The site on this CARD domain-containing protein from the sponge Amphimedon queenslandica posed a problem of mixed chemistry: a binder had to cover nonpolar side chains on several helices while accommodating the charged residues around them. All structures and effects described here came from computation, not experiment.

Target sequence: MSLSDPVNINRSPPTAPFPPTQNSTFRGDIAHKAMTECTGMIKDYGIDNIHFLVDKLLEHKIISERKKKEITDGYTRQTAGERMDELLHIISSSIKMDGEVFGIFIDILREEGTRVTNALAGKLMEKYKE

Starting minibinder of 69 residues, with two helices joined by a loop: STEAEEEQIERNLQNFIRQIENDPGMSPGTKSFAIGFLKLVIKIRRRRRRRAREEEERRRRRRRRRRHQ

## Variant 1: Val41Glu

Val41, on binder helix 2, rested against target Val101 and Ile104. Val41Glu likely disfavored complex formation. No reliable pose emerged, perhaps because a carboxylate is costly to bury against nonpolar side chains.

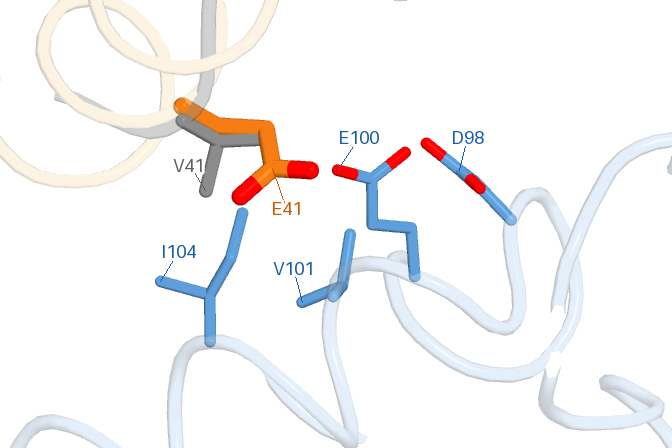
Val41Glu laid onto the earlier pose, with the old side chain gray, the new orange, and target Asp98, Glu100, Val101 and Ile104 blue. Dashes in these pictures mark polar contacts in a single prediction; the description keeps to bonds found in a majority of the models.

## Variant 2: Glu5Gln

Glu5, on binder helix 1, only grazed target Asn23. The predicted consequence of Glu5Gln was no real difference, and it was not kept. Glutamine stayed equally peripheral, although binder Ser32 gained a hydrogen bond to target Glu70.

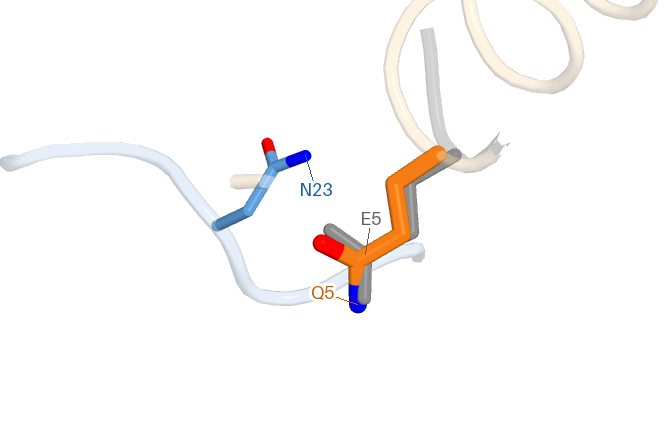
Glu5Gln beside target Asn23.

## Variant 3: Arg49Phe

Arg49, on binder helix 2, had no lasting target contact. With Arg49Phe, the binder was predicted to bind better, and this became the running best. Phenylalanine made no steady contact either, so the contacts left the gain unexplained.

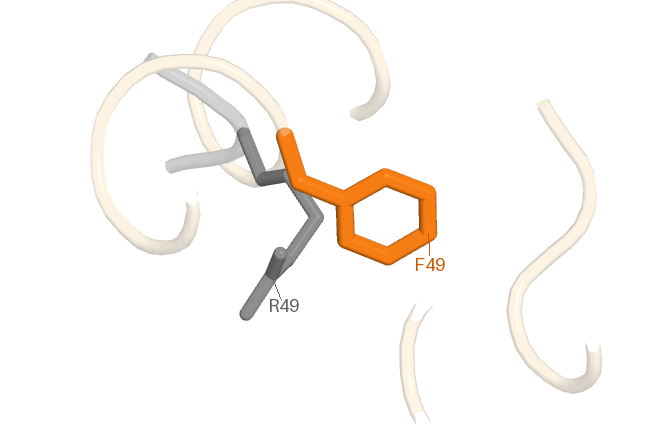
Arg49Phe, with no target residue close enough to draw.

## Variant 4: Phe37Pro

Phe37, on binder helix 2, lay against target Ile91 and Val101. Phe37Pro was computed to be strongly unfavorable for binding. The binder could not be placed reliably; proline probably both removed nonpolar bulk and disrupted the helix, since it lacks a backbone amide hydrogen.

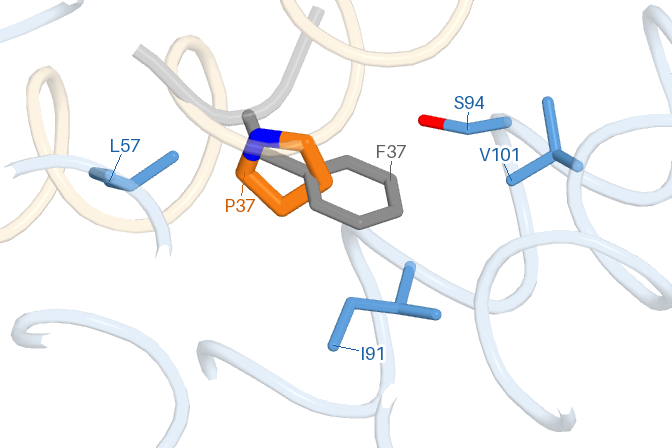
Phe37Pro laid onto the earlier pose, near target Leu57, Ile91, Ser94 and Val101.

## Variant 5: Leu13Phe

Leu13, on binder helix 1, scarcely reached target Met97 and Asp98. With Leu13Phe built in, the target was expected to find the binder a much tighter partner, and the substitution was carried forward. Phe13 pressed against target Met97, Asp98 and Val101. Binder Phe16 and Ile20 gained contact with target Ile90, while Phe16 left Met97. The longer reach probably filled a gap and seated helix 1 better.

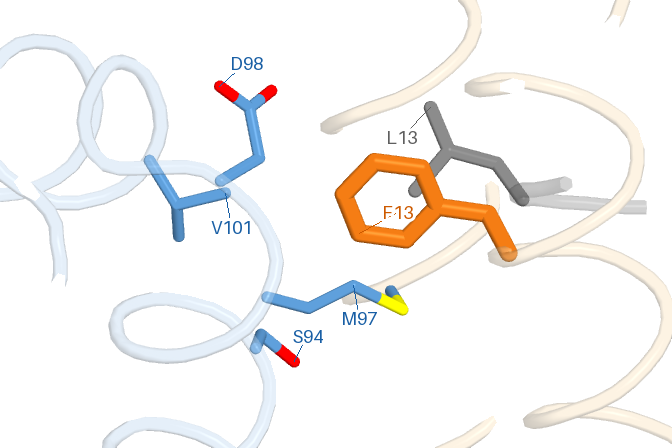
Leu13Phe among target Ser94, Met97, Asp98 and Val101.

## Variant 6: Arg45Asp

Arg45, on binder helix 2, formed salt bridges with target Asp98 and Glu100. Arg45Asp likely disfavored complex formation severely. No dependable pose remained, presumably because repulsion replaced attraction at this acidic patch.

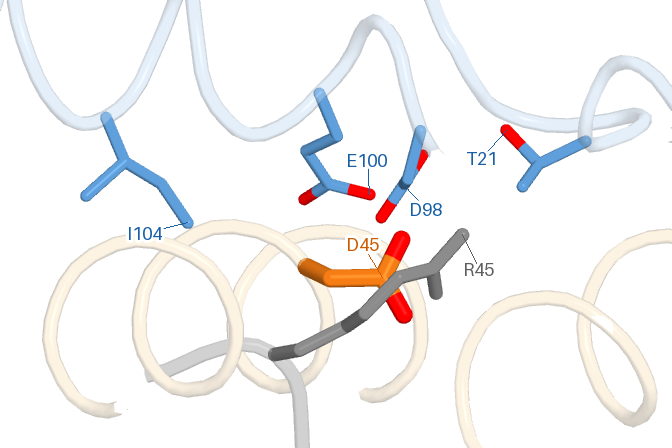
Arg45Asp laid onto the earlier pose, near target Thr21, Asp98, Glu100 and Ile104.

## Variant 7: Phe16Ser

Phe16, on binder helix 1, covered target Pro14, Ile90, Ser93 and Ser94. The modelled consequence of Phe16Ser was a large loss. Serine only brushed target Met97, and packing was lost between binder Ile20 and target Ile90 and between binder Arg45 and target Asp98. The small polar side chain probably left the ring's space unfilled.

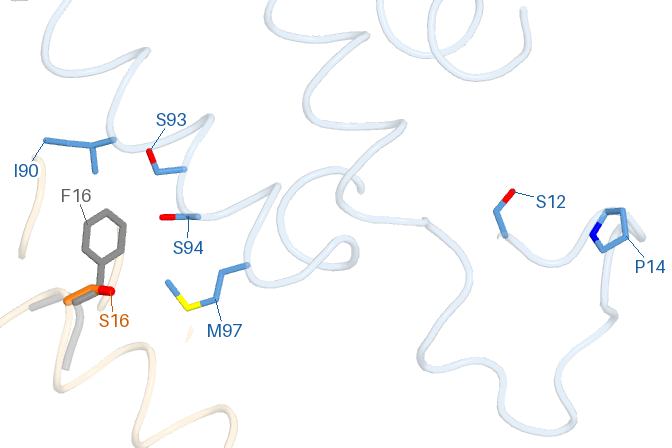
Phe16Ser with target Pro14, Ile90, Ser93, Ser94 and Met97.

## Variant 8: Asn12Ser/Ser27Tyr/Phe37His

Binder Asn12, on helix 1, touched target Met97; Ser27, in the binder's loop, touched target Thr76 and hydrogen-bonded to Gln78; binder Phe37 met target Ile91 and Val101. With all three substituted, the binder was predicted to bind far worse. It had no trustworthy pose. Polar histidine in a nonpolar pocket was a plausible cause, but no substitution was isolated.

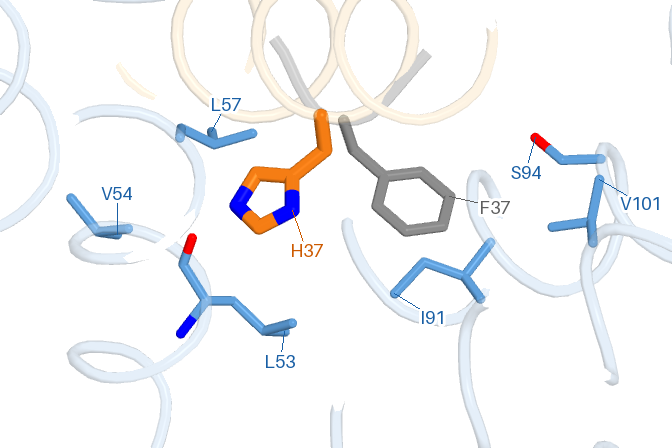
Phe37His laid onto the earlier pose, near target Leu53, Leu57, Ile91 and Val101.

## Variant 9: Ala34Asn

Ala34, on binder helix 2, sat against target Ile90. Ala34Asn was modelled as highly unfavorable for binding. Asparagine still touched Ile90, but contacts shifted elsewhere: binder Leu38 gained target Ile90, binder Phe16 lost target Pro14, and binder Asp23 lost its salt bridge to target Arg11. A larger, polar group probably fitted this close approach poorly.

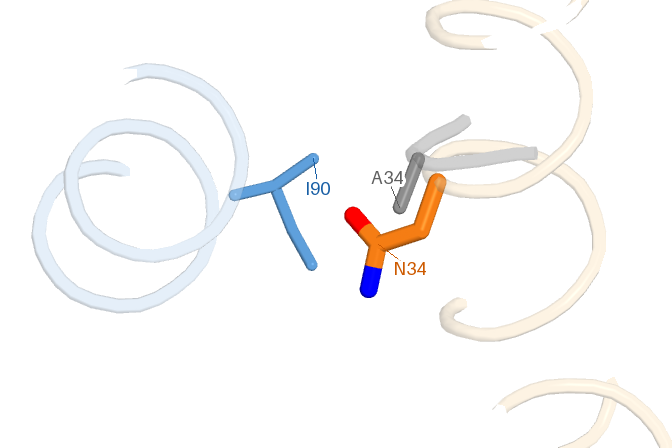
Ala34Asn beside target Ile90.

## Variant 10: Phe33Tyr

Phe33, on binder helix 2, nestled among target Leu53, Val54, Leu57, Ile71 and Leu87. Phe33Tyr made the binder a tighter predicted partner and the new running best. Tyrosine kept those contacts, reached target Ile50 and hydrogen-bonded to its backbone, which may explain the gain.

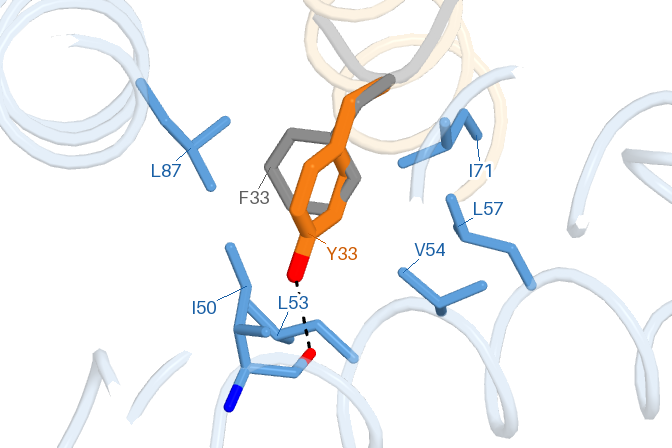
Phe33Tyr among target Ile50, Leu53, Val54, Leu57, Ile71 and Leu87.

## Variant 11: Glu6Phe/Tyr33Leu/Arg60Ala

Binder Tyr33 occupied the pocket just described, whereas Glu6 on helix 1 and Arg60 on helix 2 had no steady target contact. Together the substitutions likely favored complex formation, and all were kept. Leu33 touched target Ile50, Leu53, Val54 and Leu87 without the hydrogen bond, while Phe6 and Ala60 stayed unengaged. Binder Ile9 gained contact with target Asp98, binder Phe13 with target Ser94, and binder Arg45 bridged to target Glu100. No single substitution could be credited, but position 33 evidently did not require a ring.

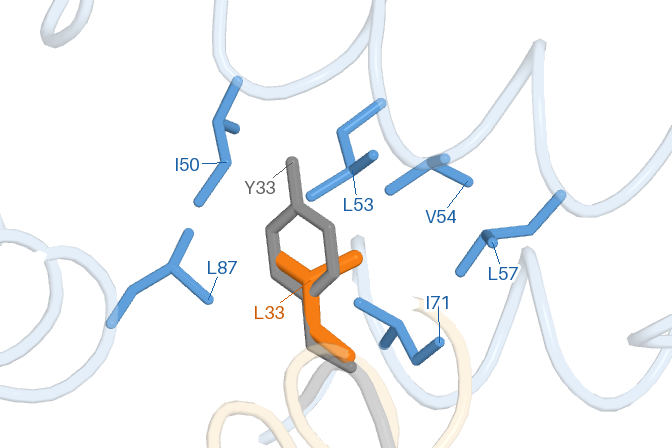
Tyr33Leu among target Ile50, Leu53, Val54, Leu57, Ile71 and Leu87.

## Variant 12: Asn12Leu/Phe13Met/Arg51Lys

Binder Asn12 skimmed target Pro17, Pro20 and Met97; binder Phe13 met target Ser94, Met97, Asp98 and Val101; Arg51, on binder helix 2, had no steady partner. The computed consequence was little difference, and the running best stood. Met13 kept only target Met97, but Leu12 settled against target Pro17 and Met97. That packing, with gains such as binder Gln8 against target Pro20, may have offset losing the ring.

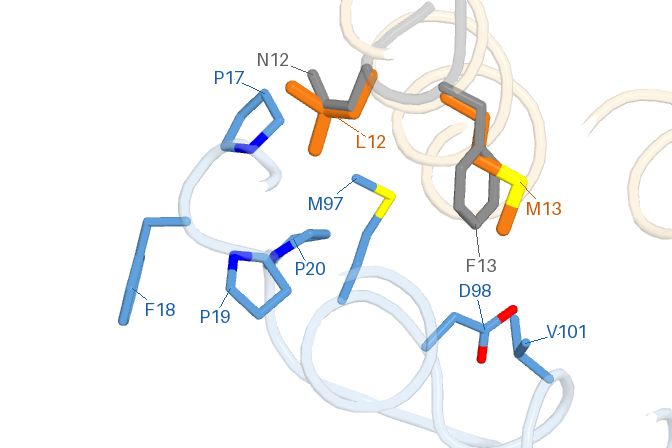
Asn12Leu/Phe13Met with target Pro17, Pro20, Met97, Asp98 and Val101.

## Variant 13: Phe37Leu

Binder Phe37 still leaned on target Ile91 and Val101. With Phe37Leu, the binder was expected to bind worse. Leucine touched target Leu53 instead, suggesting that this pocket needed the ring's size and shape as well as nonpolar character.

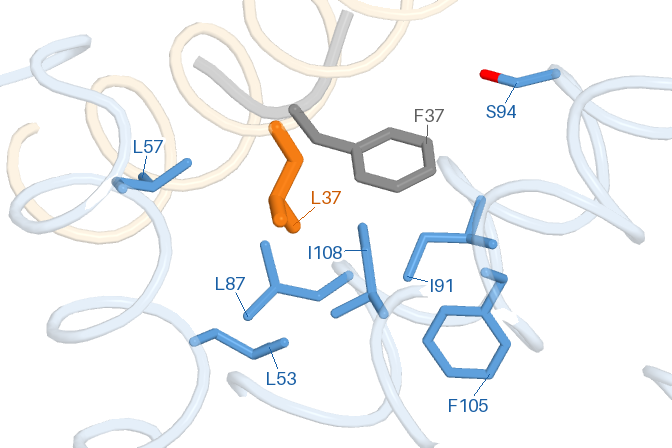
Phe37Leu with target Leu53, Leu57, Leu87, Ile91 and Phe105.

## Variant 14: Asn12Met

Binder Asn12 lay at the fringe of target Pro17, Pro20 and Met97. Asn12Met was predicted to be roughly neutral for binding and was not kept. Methionine made firmer contact with Met97, perhaps too peripheral to matter.

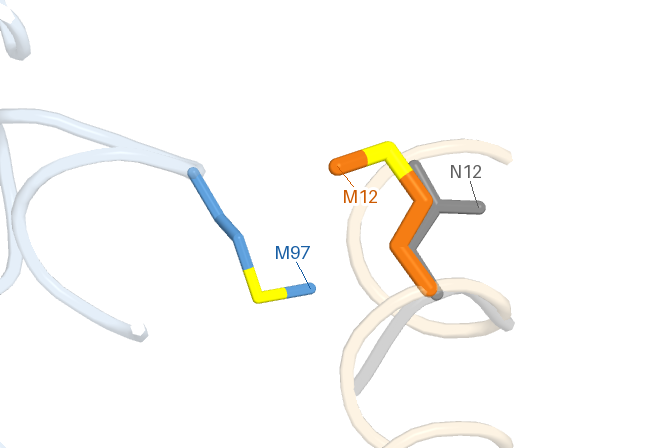
Asn12Met beside target Met97, with the old binder laid onto the new pose.

## Variant 15: Asn12Asp

Asn12Asp put a charge at the same binder position, in glancing contact with target Pro17, Pro20 and Met97. The target was expected to find this an essentially unchanged partner, so asparagine stayed. Aspartate only grazed Met97, and its charge probably remained solvated.

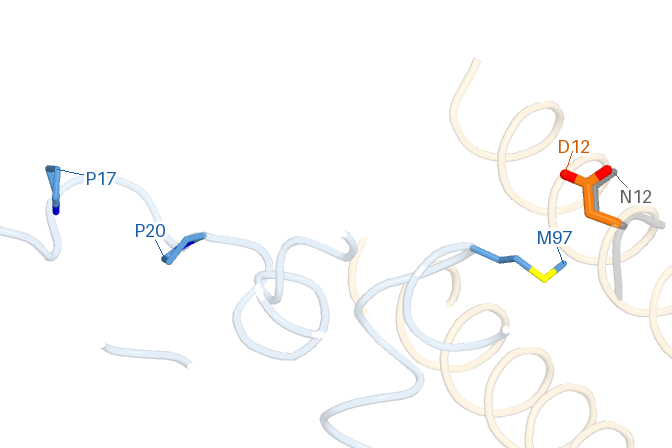
Asn12Asp near target Pro17, Pro20 and Met97.

## Variant 16: Leu40Ile

Leu40, on binder helix 2, rested on target Leu57 and His60. Leu40Ile likely disfavored complex formation strongly. Isoleucine kept both neighbors and added target Lys56, and binder Leu38 gained target Ile90, so the contacts did not explain the loss. Branching nearer the backbone may have strained the fit.

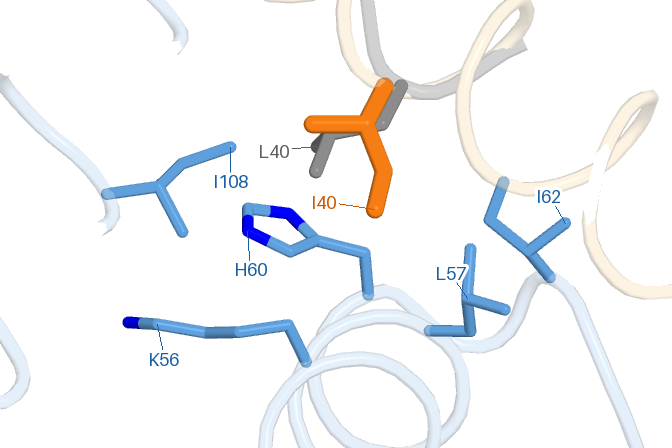
Leu40Ile with target Lys56, Leu57, His60, Ile62 and Ile108.

## What the target wanted

The overall best was variant 11, predicted to bind far better than the start. Its net substitutions were Glu6Phe/Leu13Phe/Phe33Leu/Arg49Phe/Arg60Ala.

Final sequence: STEAEFEQIERNFQNFIRQIENDPGMSPGTKSLAIGFLKLVIKIRRRRFRRAREEEERRARRRRRRRHQ

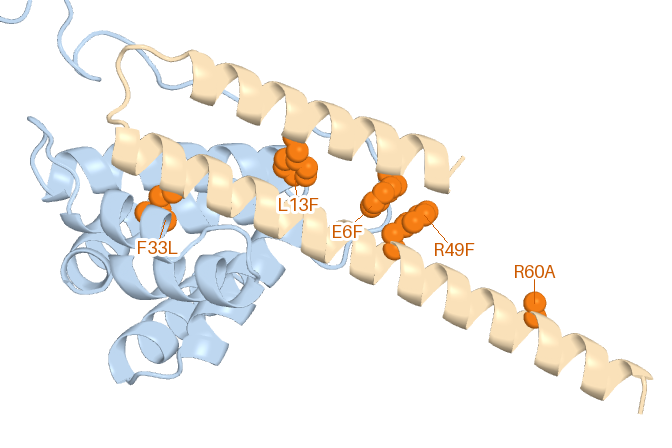
The final complex, with the target pale blue, the binder pale orange and side chains differing from the start as orange spheres.

The predictions favored a closely fitted nonpolar face with positive charge at its edge. On binder helix 1, they favored Phe13 against target Met97 and Val101, and Phe16 against target Pro14 and Ile90. On helix 2, they favored small Ala34, aromatic Phe37, and aliphatic Leu40 and Val41. At binder position 33, tyrosine improved on phenylalanine, and leucine served alongside other substitutions. Binder Arg45 paired with target Asp98 and Glu100; binder Arg48, never varied, paired with target Glu100 and Asp107.

Binder positions 5 and 12 appeared tolerant, and Phe49 helped without an evident contact. The predictions argued against polar side chains in place of Phe16, Ala34 or Val41, proline or leucine at 37, an acid at 45, and even the conservative-looking isoleucine at 40.